Side-chain swaps in a minibinder against YbeY

The starting design was an 82-residue minibinder, modelled against endoribonuclease YbeY from a Eubacteriaceae bacterium.

Target: MMKIQINIHNQTKLDVPKEYEKLFQQCAETVFADSEECYEIGLNIVEEEEIQRLNRDYRKVDKVTDVLSFFLNDEDMAEQDGYIYLGDVILCAKQAQRQAKDYGHSLQREMMYLFVHALLHLKGYDHMQEAEKAQMRKEEEKVMKSIGLERI

Starting design: MSEEEKRVKRNRLRFFILSLPKEEAIEAIKNLDDYLKENYPELTEEERKEIVERLRRFIEDGEYKVYSSDDDEEFRRYYYGQ

Computed backbone of the complex, before any changes:
Amino acid sequence: MMKIQINIHNQTKLDVPKEYEKLFQQCAETVFADSEECYEIGLNIVEEEEIQRLNRDYRKVDKVTDVLSFFLNDEDMAEQDGYIYLGDVILCAKQAQRQAKDYGHSLQREMMYLFVHALLHLKGYDHMQEAEKAQMRKEEEKVMKSIGLERI
Amino acid sequence: MSEEEKRVKRNRLRFFILSLPKEEAIEAIKNLDDYLKENYPELTEEERKEIVERLRRFIEDGEYKVYSSDDDEEFRRYYYGQ
């Protein structure tokens, strides 16, 4: 039925408004609108210490970052309800807050932009190639426009 | 238990395993079936085996790719116009 199921798990003291949850789902539905499969993605909103540990443990970079995406490459192991678990997005709310302030836009815009970037990696985009970077930027803008948070 | 509720529990378990330091996560997977029996008694043996195998492939066999926005220096310049 639905192309994408987002399971949100907030491990921070920051309240995540219902509007944010709707926007996360809208972003995911837009990114995966052309997909032939139904996917499940975990969205984990975490503190700085947790994302730093994940970055260190899985990328060997001992620094706070804003978003990580873990792609599991396990498309042929559908759950009994037909959903394929695609991976996890790890989003650091506090880092997103700092970046929103530094760049002069809302936390909402910052978190959705970071989430869309992470989703495109889960969809298979790899920013190591120049042509893919350009296409990722176009897709990011398309999704942001679809939720009314486009670049001005 | 509905399939949706089972999926939510599996998702939370996956996050719990990721919340451990990687060396501890590897060790935890060795004992995961016993942990599931004790803490998730509603799961069948088949469900536990699938959970364990999926997490083992991810953590021990390294069947994952991980991406960071920090690996894409152009990402912020493009979006923020700076």

The binder's first and third helices presented arginines to an acidic patch (target E40, D74, E79 and D81), with binder F15 and F58 making nonpolar contacts. A short strand paired with the backbone of target S69 and F71, and the fourth helix laid binder F75 against target Y113, L114 and H117. Every structure here, and every rise, fall or tie in binding, was computed rather than measured. Each mutant was compared with the working design, meaning the best one up to then.

1. The way I see it, L18→D with G81→Y was a large predicted loss for binding. Binder L18 had rested against target Y58, while G81 only grazed target R151. The mutant could not be placed on the target with any confidence. Putting a charge at a nonpolar contact may have been costly, but so may the added bulk at 81.

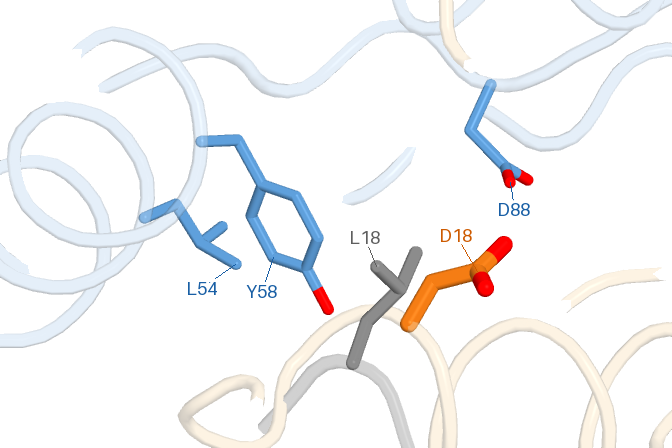
L18→D near target L54, Y58 and D88, with the old side chain gray, the new one orange and target residues blue. Each close-up shows one of several predicted models, with close polar atoms joined by dashes; some don't hold up in repeat predictions, and the text doesn't count them.

2. Swapping in L18→M and E50→R gave a stronger predicted binder, which became the working design. Binder M18 lay against target F70 instead of Y58. Binder E50 had sat near the like charge of target E79, whereas R50 formed a salt bridge with it and hydrogen-bonded to the backbone of target M77. Turning repulsion into attraction plausibly helped, though the methionine may have contributed too.

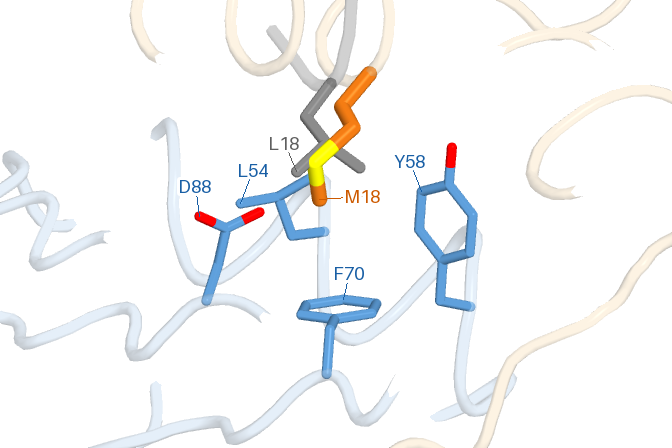
L18→M with target L54, Y58, F70 and D88.

3. As far as binding the target goes, R50→P with V66→I was predicted to be detrimental. Proline gave up the salt bridge to target E79, and it tends to disrupt helices as well. Binder I66 kept the valine's contacts with target R59 and F70 and added Y58, so I would suspect the proline first.

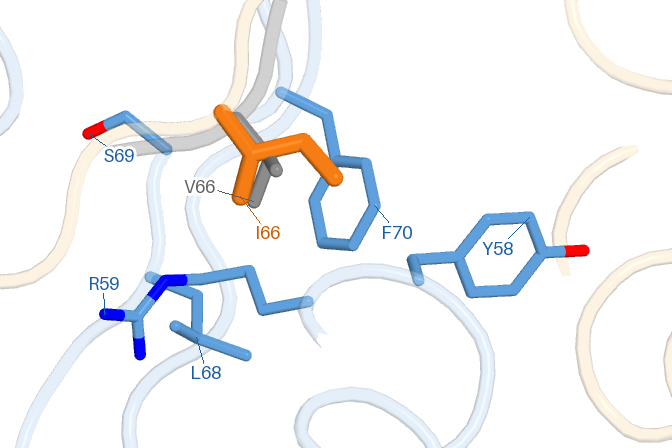
V66→I with target Y58, R59 and F70.

4. Y67→R and Y79→N within the binding region favored binding in the prediction, and both were carried forward. Binder R67 preserved the backbone pairing with target S69 and the contact with H121. Binder N79 stayed against target Y113, let go of R109 and M144, and hydrogen-bonded to R151. Polar side chains seemed to suit these spots, but neither swap was tested alone.

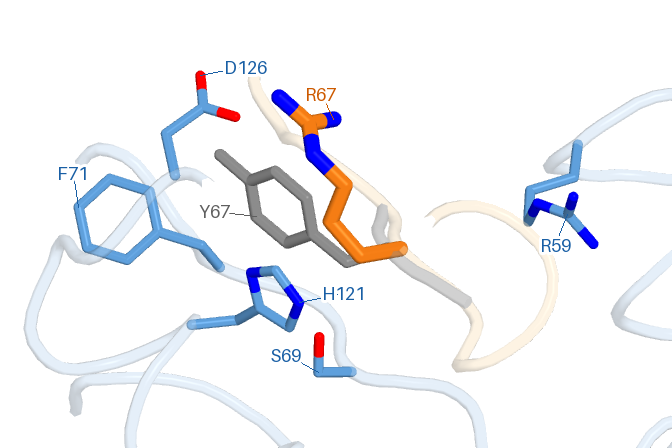
Y67→R with target S69, H121 and D126.

5. To my eye, E63→R with Y64→I was a heavy loss for predicted binding. Binder position 63 only skimmed the target with either side chain. Binder Y64 had leaned on target Y58, while the isoleucine met F70 instead, and binder M18 also lost touch with target L54 and Y58. That nonpolar cluster may have depended on the tyrosine ring.

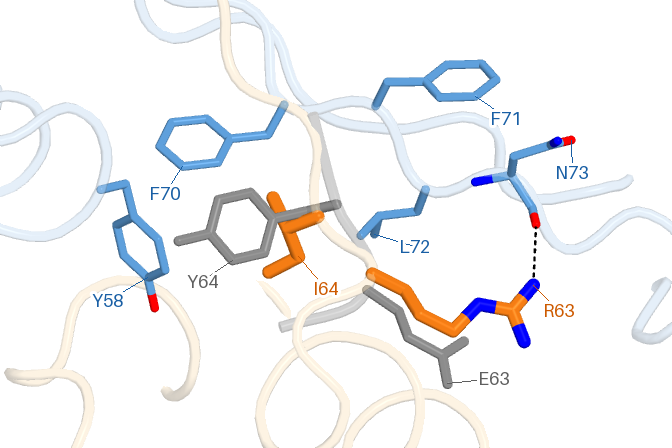
Y64→I and E63→R with target Y58, F70, F71 and N73.

6. With V8→I swapped in, the binder was expected to bind about like the working design, which stayed as it was. Both side chains just brushed target N7, so the extra carbon probably had little to grip.

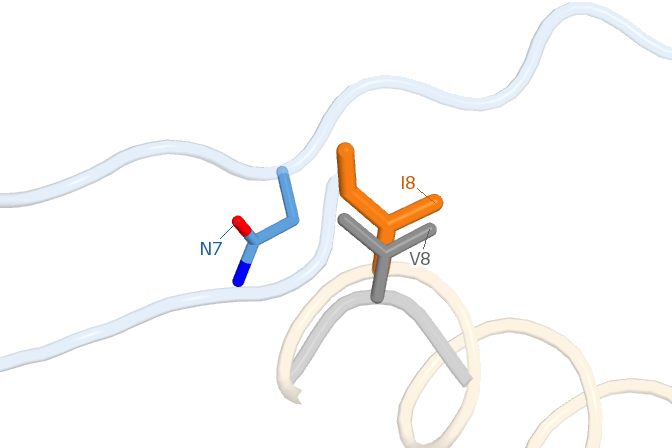
V8→I beside target N7.

7. For binding the target, F15→L with R57→Y was computed to be strongly detrimental. Binder F15 had covered a broad patch of the target, including Q11, N44, V46, L54 and I90, of which leucine reached only N44. Binder Y57 lost the arginine's salt bridge to target D74 and its hydrogen bond to the N73 backbone. Either loss could have mattered.

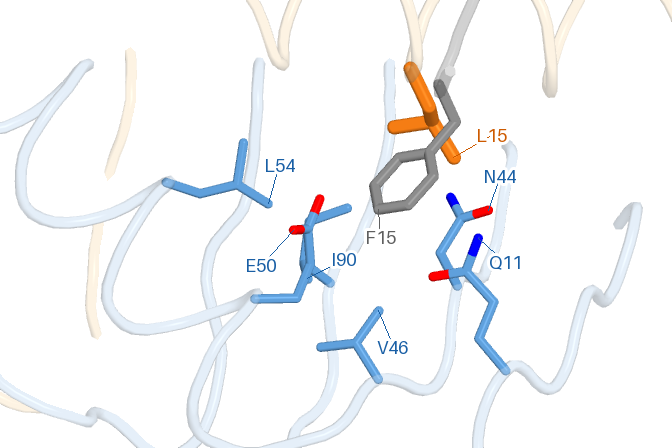
F15→L with target Q11, N44, V46, L54 and I90.

8. R10→N and F75→Q at the interface disfavored binding in the model. Binder R10 had paired with target E40, and asparagine found no lasting partner. Binder Q75 gained a hydrogen bond to target E140 but left Y113 and L114, which the phenyl ring had covered. The new bond apparently could not repay the lost charge pair and nonpolar contact.

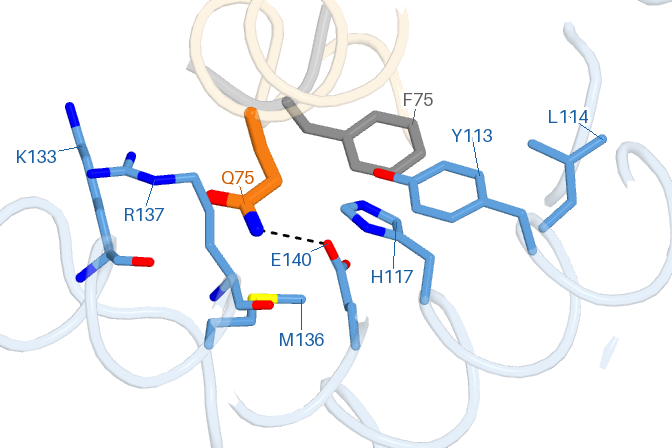
F75→Q with target Y113, L114, H117, R137 and E140.

9. As I read it, R54→H with F75→Y was a predicted loss for binding. Binder R54 had bridged target D74 and E79, whereas the shorter, mostly uncharged histidine only lay against target L72 and Y85. Binder Y75 held on to target Y113, L114 and H117 but lost R137 and E140. The hydroxyl may have fitted poorly, though the missing salt bridges could also explain the result.

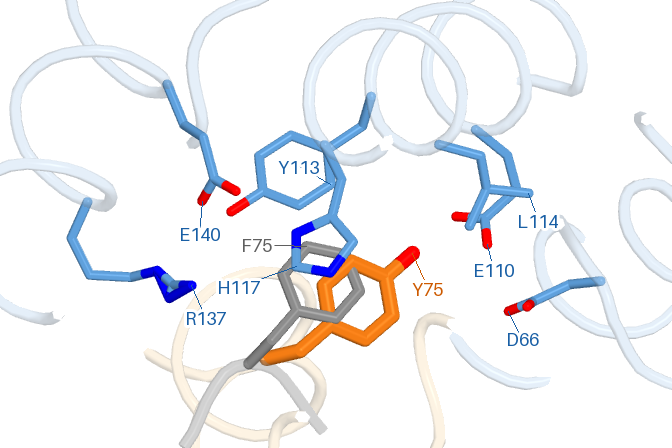
F75→Y with target Y113, L114, H117, R137 and E140.

10. Swapping in R7→Y and R76→T left a much weaker predicted binder. Binder Y7 lay against target E40, D81 and Y83, but could not replace the arginine's salt bridges to the acids. Binder T76 lost the salt bridge to target D66 and the hydrogen bond to Q99. Both swaps removed a positive charge facing an acid, which likely explains the drop.

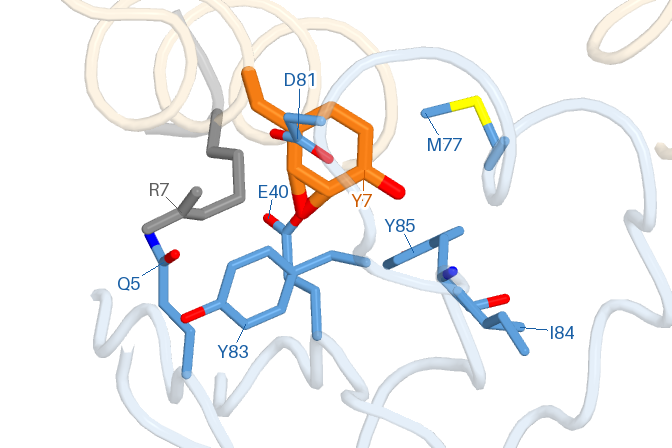
R7→Y with target E40, D81 and Y83.

11. Where target binding was concerned, L43→F with K65→Q was predicted to be beneficial, and this mutant became the working design. Binder position 43 had no consistent target contact before or after. Binder Q65 paired with the backbone of target F71 and lay against that residue, just as the lysine had. The contacts did not explain the gain.

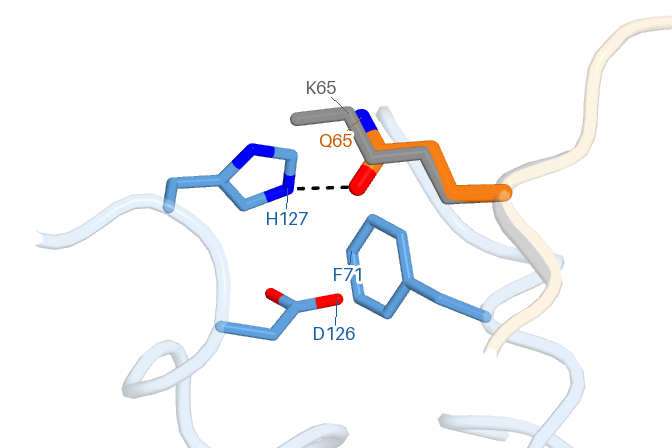
K65→Q with target F71, D126 and H127.

12. R54→Q and D71→T in the binding region worked against predicted binding. Binder Q54 lost the salt bridge to target E79 and only grazed Y85, while binder T71 lost the aspartate's salt bridge to target R59. Neutral side chains seemed poor substitutes for these charges, although the cost could not be divided between them.

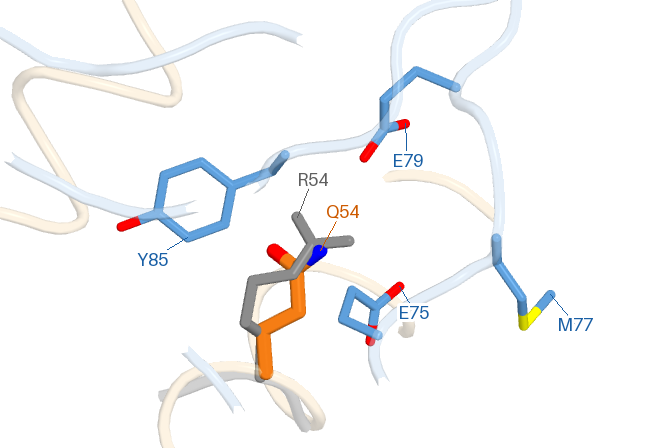
R54→Q with target M77, E79 and Y85.

13. The way I see it, F58→Y was a loss for computed binding. Binder F58 had nestled among target Y58, F70 and L72. The tyrosine added a hydrogen bond to target D88 but lost contact with target Y58, whose backbone also lost its hydrogen bond from binder Y64. The hydroxyl probably shifted the ring out of a better fit.

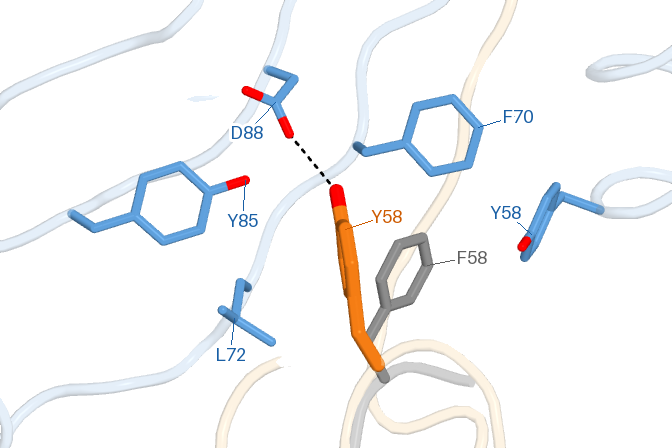
F58→Y with target Y58, F70, L72 and D88.

14. With Q65→M swapped in, the design was predicted to bind more strongly, and the methionine was kept. Binder M65 retained both the backbone pairing and the contact with target F71, and it also reached target H127. A flexible, nonpolar side chain likely suited those rings better than an amide did.

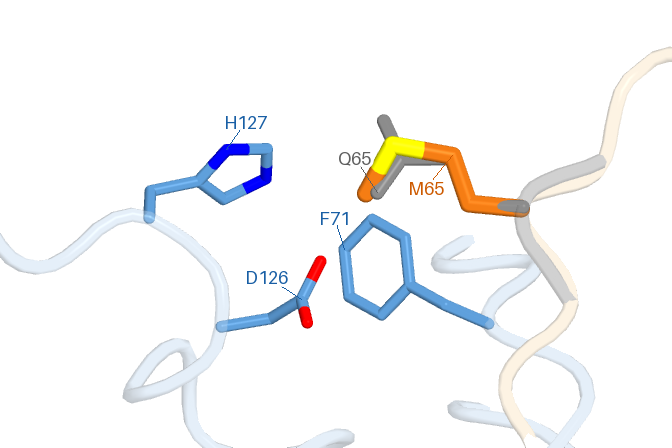
Q65→M with target F71, D126 and H127.

15. As far as binding goes, R50→Q was expected to be detrimental. Binder Q50 still touched target M77 but lost the salt bridge to E79. Because this swap came alone, it suggested that the positive charge mattered, in line with the glutamate and proline seen earlier at this position.

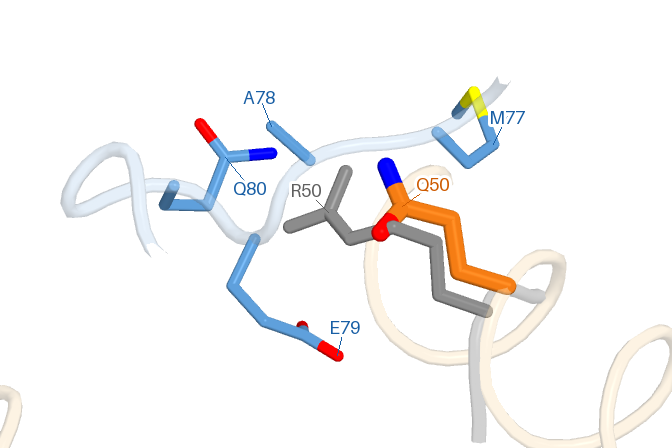
R50→Q with target M77 and E79.

16. R57→I and Y78→N within the binding region sharply disfavored predicted binding. Binder R57 had formed salt bridges with target D74 and D76 and touched M77, while isoleucine made no stable contact. Binder N78 stayed against target R137, as the tyrosine had, and its backbone hydrogen-bonded to R151. The missing arginine looked the likelier cause, though it was not isolated.

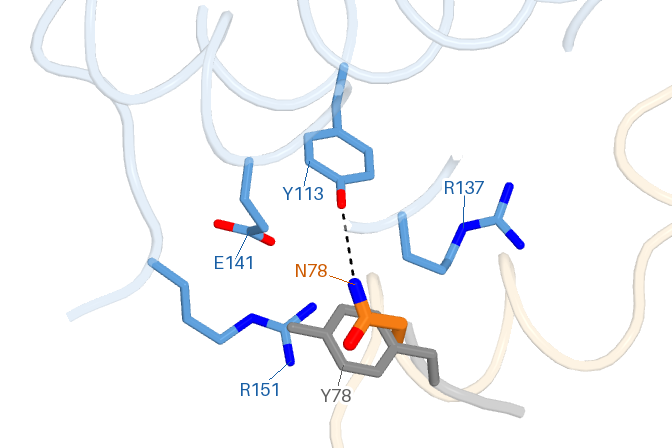
Y78→N with target Y113, R137, E141 and R151.

The best design overall was mutant 14, which carried L18→M, L43→F, E50→R, K65→M, Y67→R and Y79→N. It was predicted to bind far better than the start, with a confidently modelled interface.

Final design: MSEEEKRVKRNRLRFFIMSLPKEEAIEAIKNLDDYLKENYPEFTEEERKRIVERLRRFIEDGEYMVRSSDDDEEFRRYNYGQ

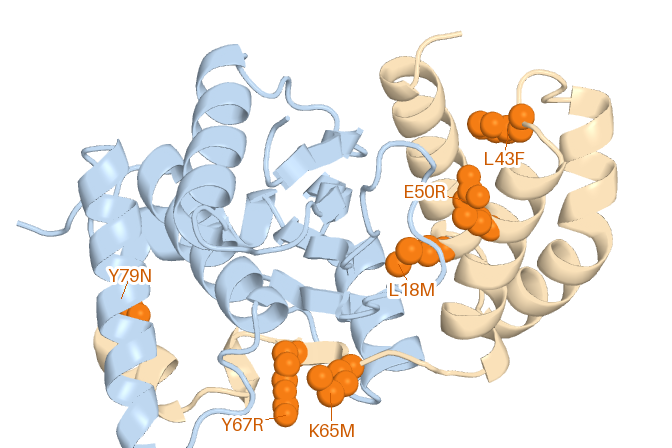
The final complex, with the target pale blue, the binder pale orange and side chains that differ from the start as orange spheres.

Against this target, the predictions favor positive charge facing the acidic loop from target D74 to D81 and the acid at E40. Binder R50 had the most direct support, while the case for R7, R10, R54 and R57 came from paired swaps. The same caution applies to binder R76 opposite target D66, and binder D71 opposite target R59.

They also favor aromatic rings at the nonpolar contacts: binder F58 and Y64 against target Y58 and F70, binder F15 near target N44, and binder F75 against target Y113, L114 and H117. Of these, only F58 was tested alone. The binder's strand kept its pairing with target S69 and F71 in every improved design, and did best with methionine at 65 beside target F71 and H127. The top design also had methionine at 18, arginine at 67, which ended up bridging target D126, and asparagine at 79 near target R151.

The predictions argue against neutralizing the salt bridges, facing target E79 with an acid, or shrinking the aromatic side chains. They also discourage adding a hydroxyl to a well-seated phenylalanine, which at binder position 58 was unfavorable even though it made a new hydrogen bond.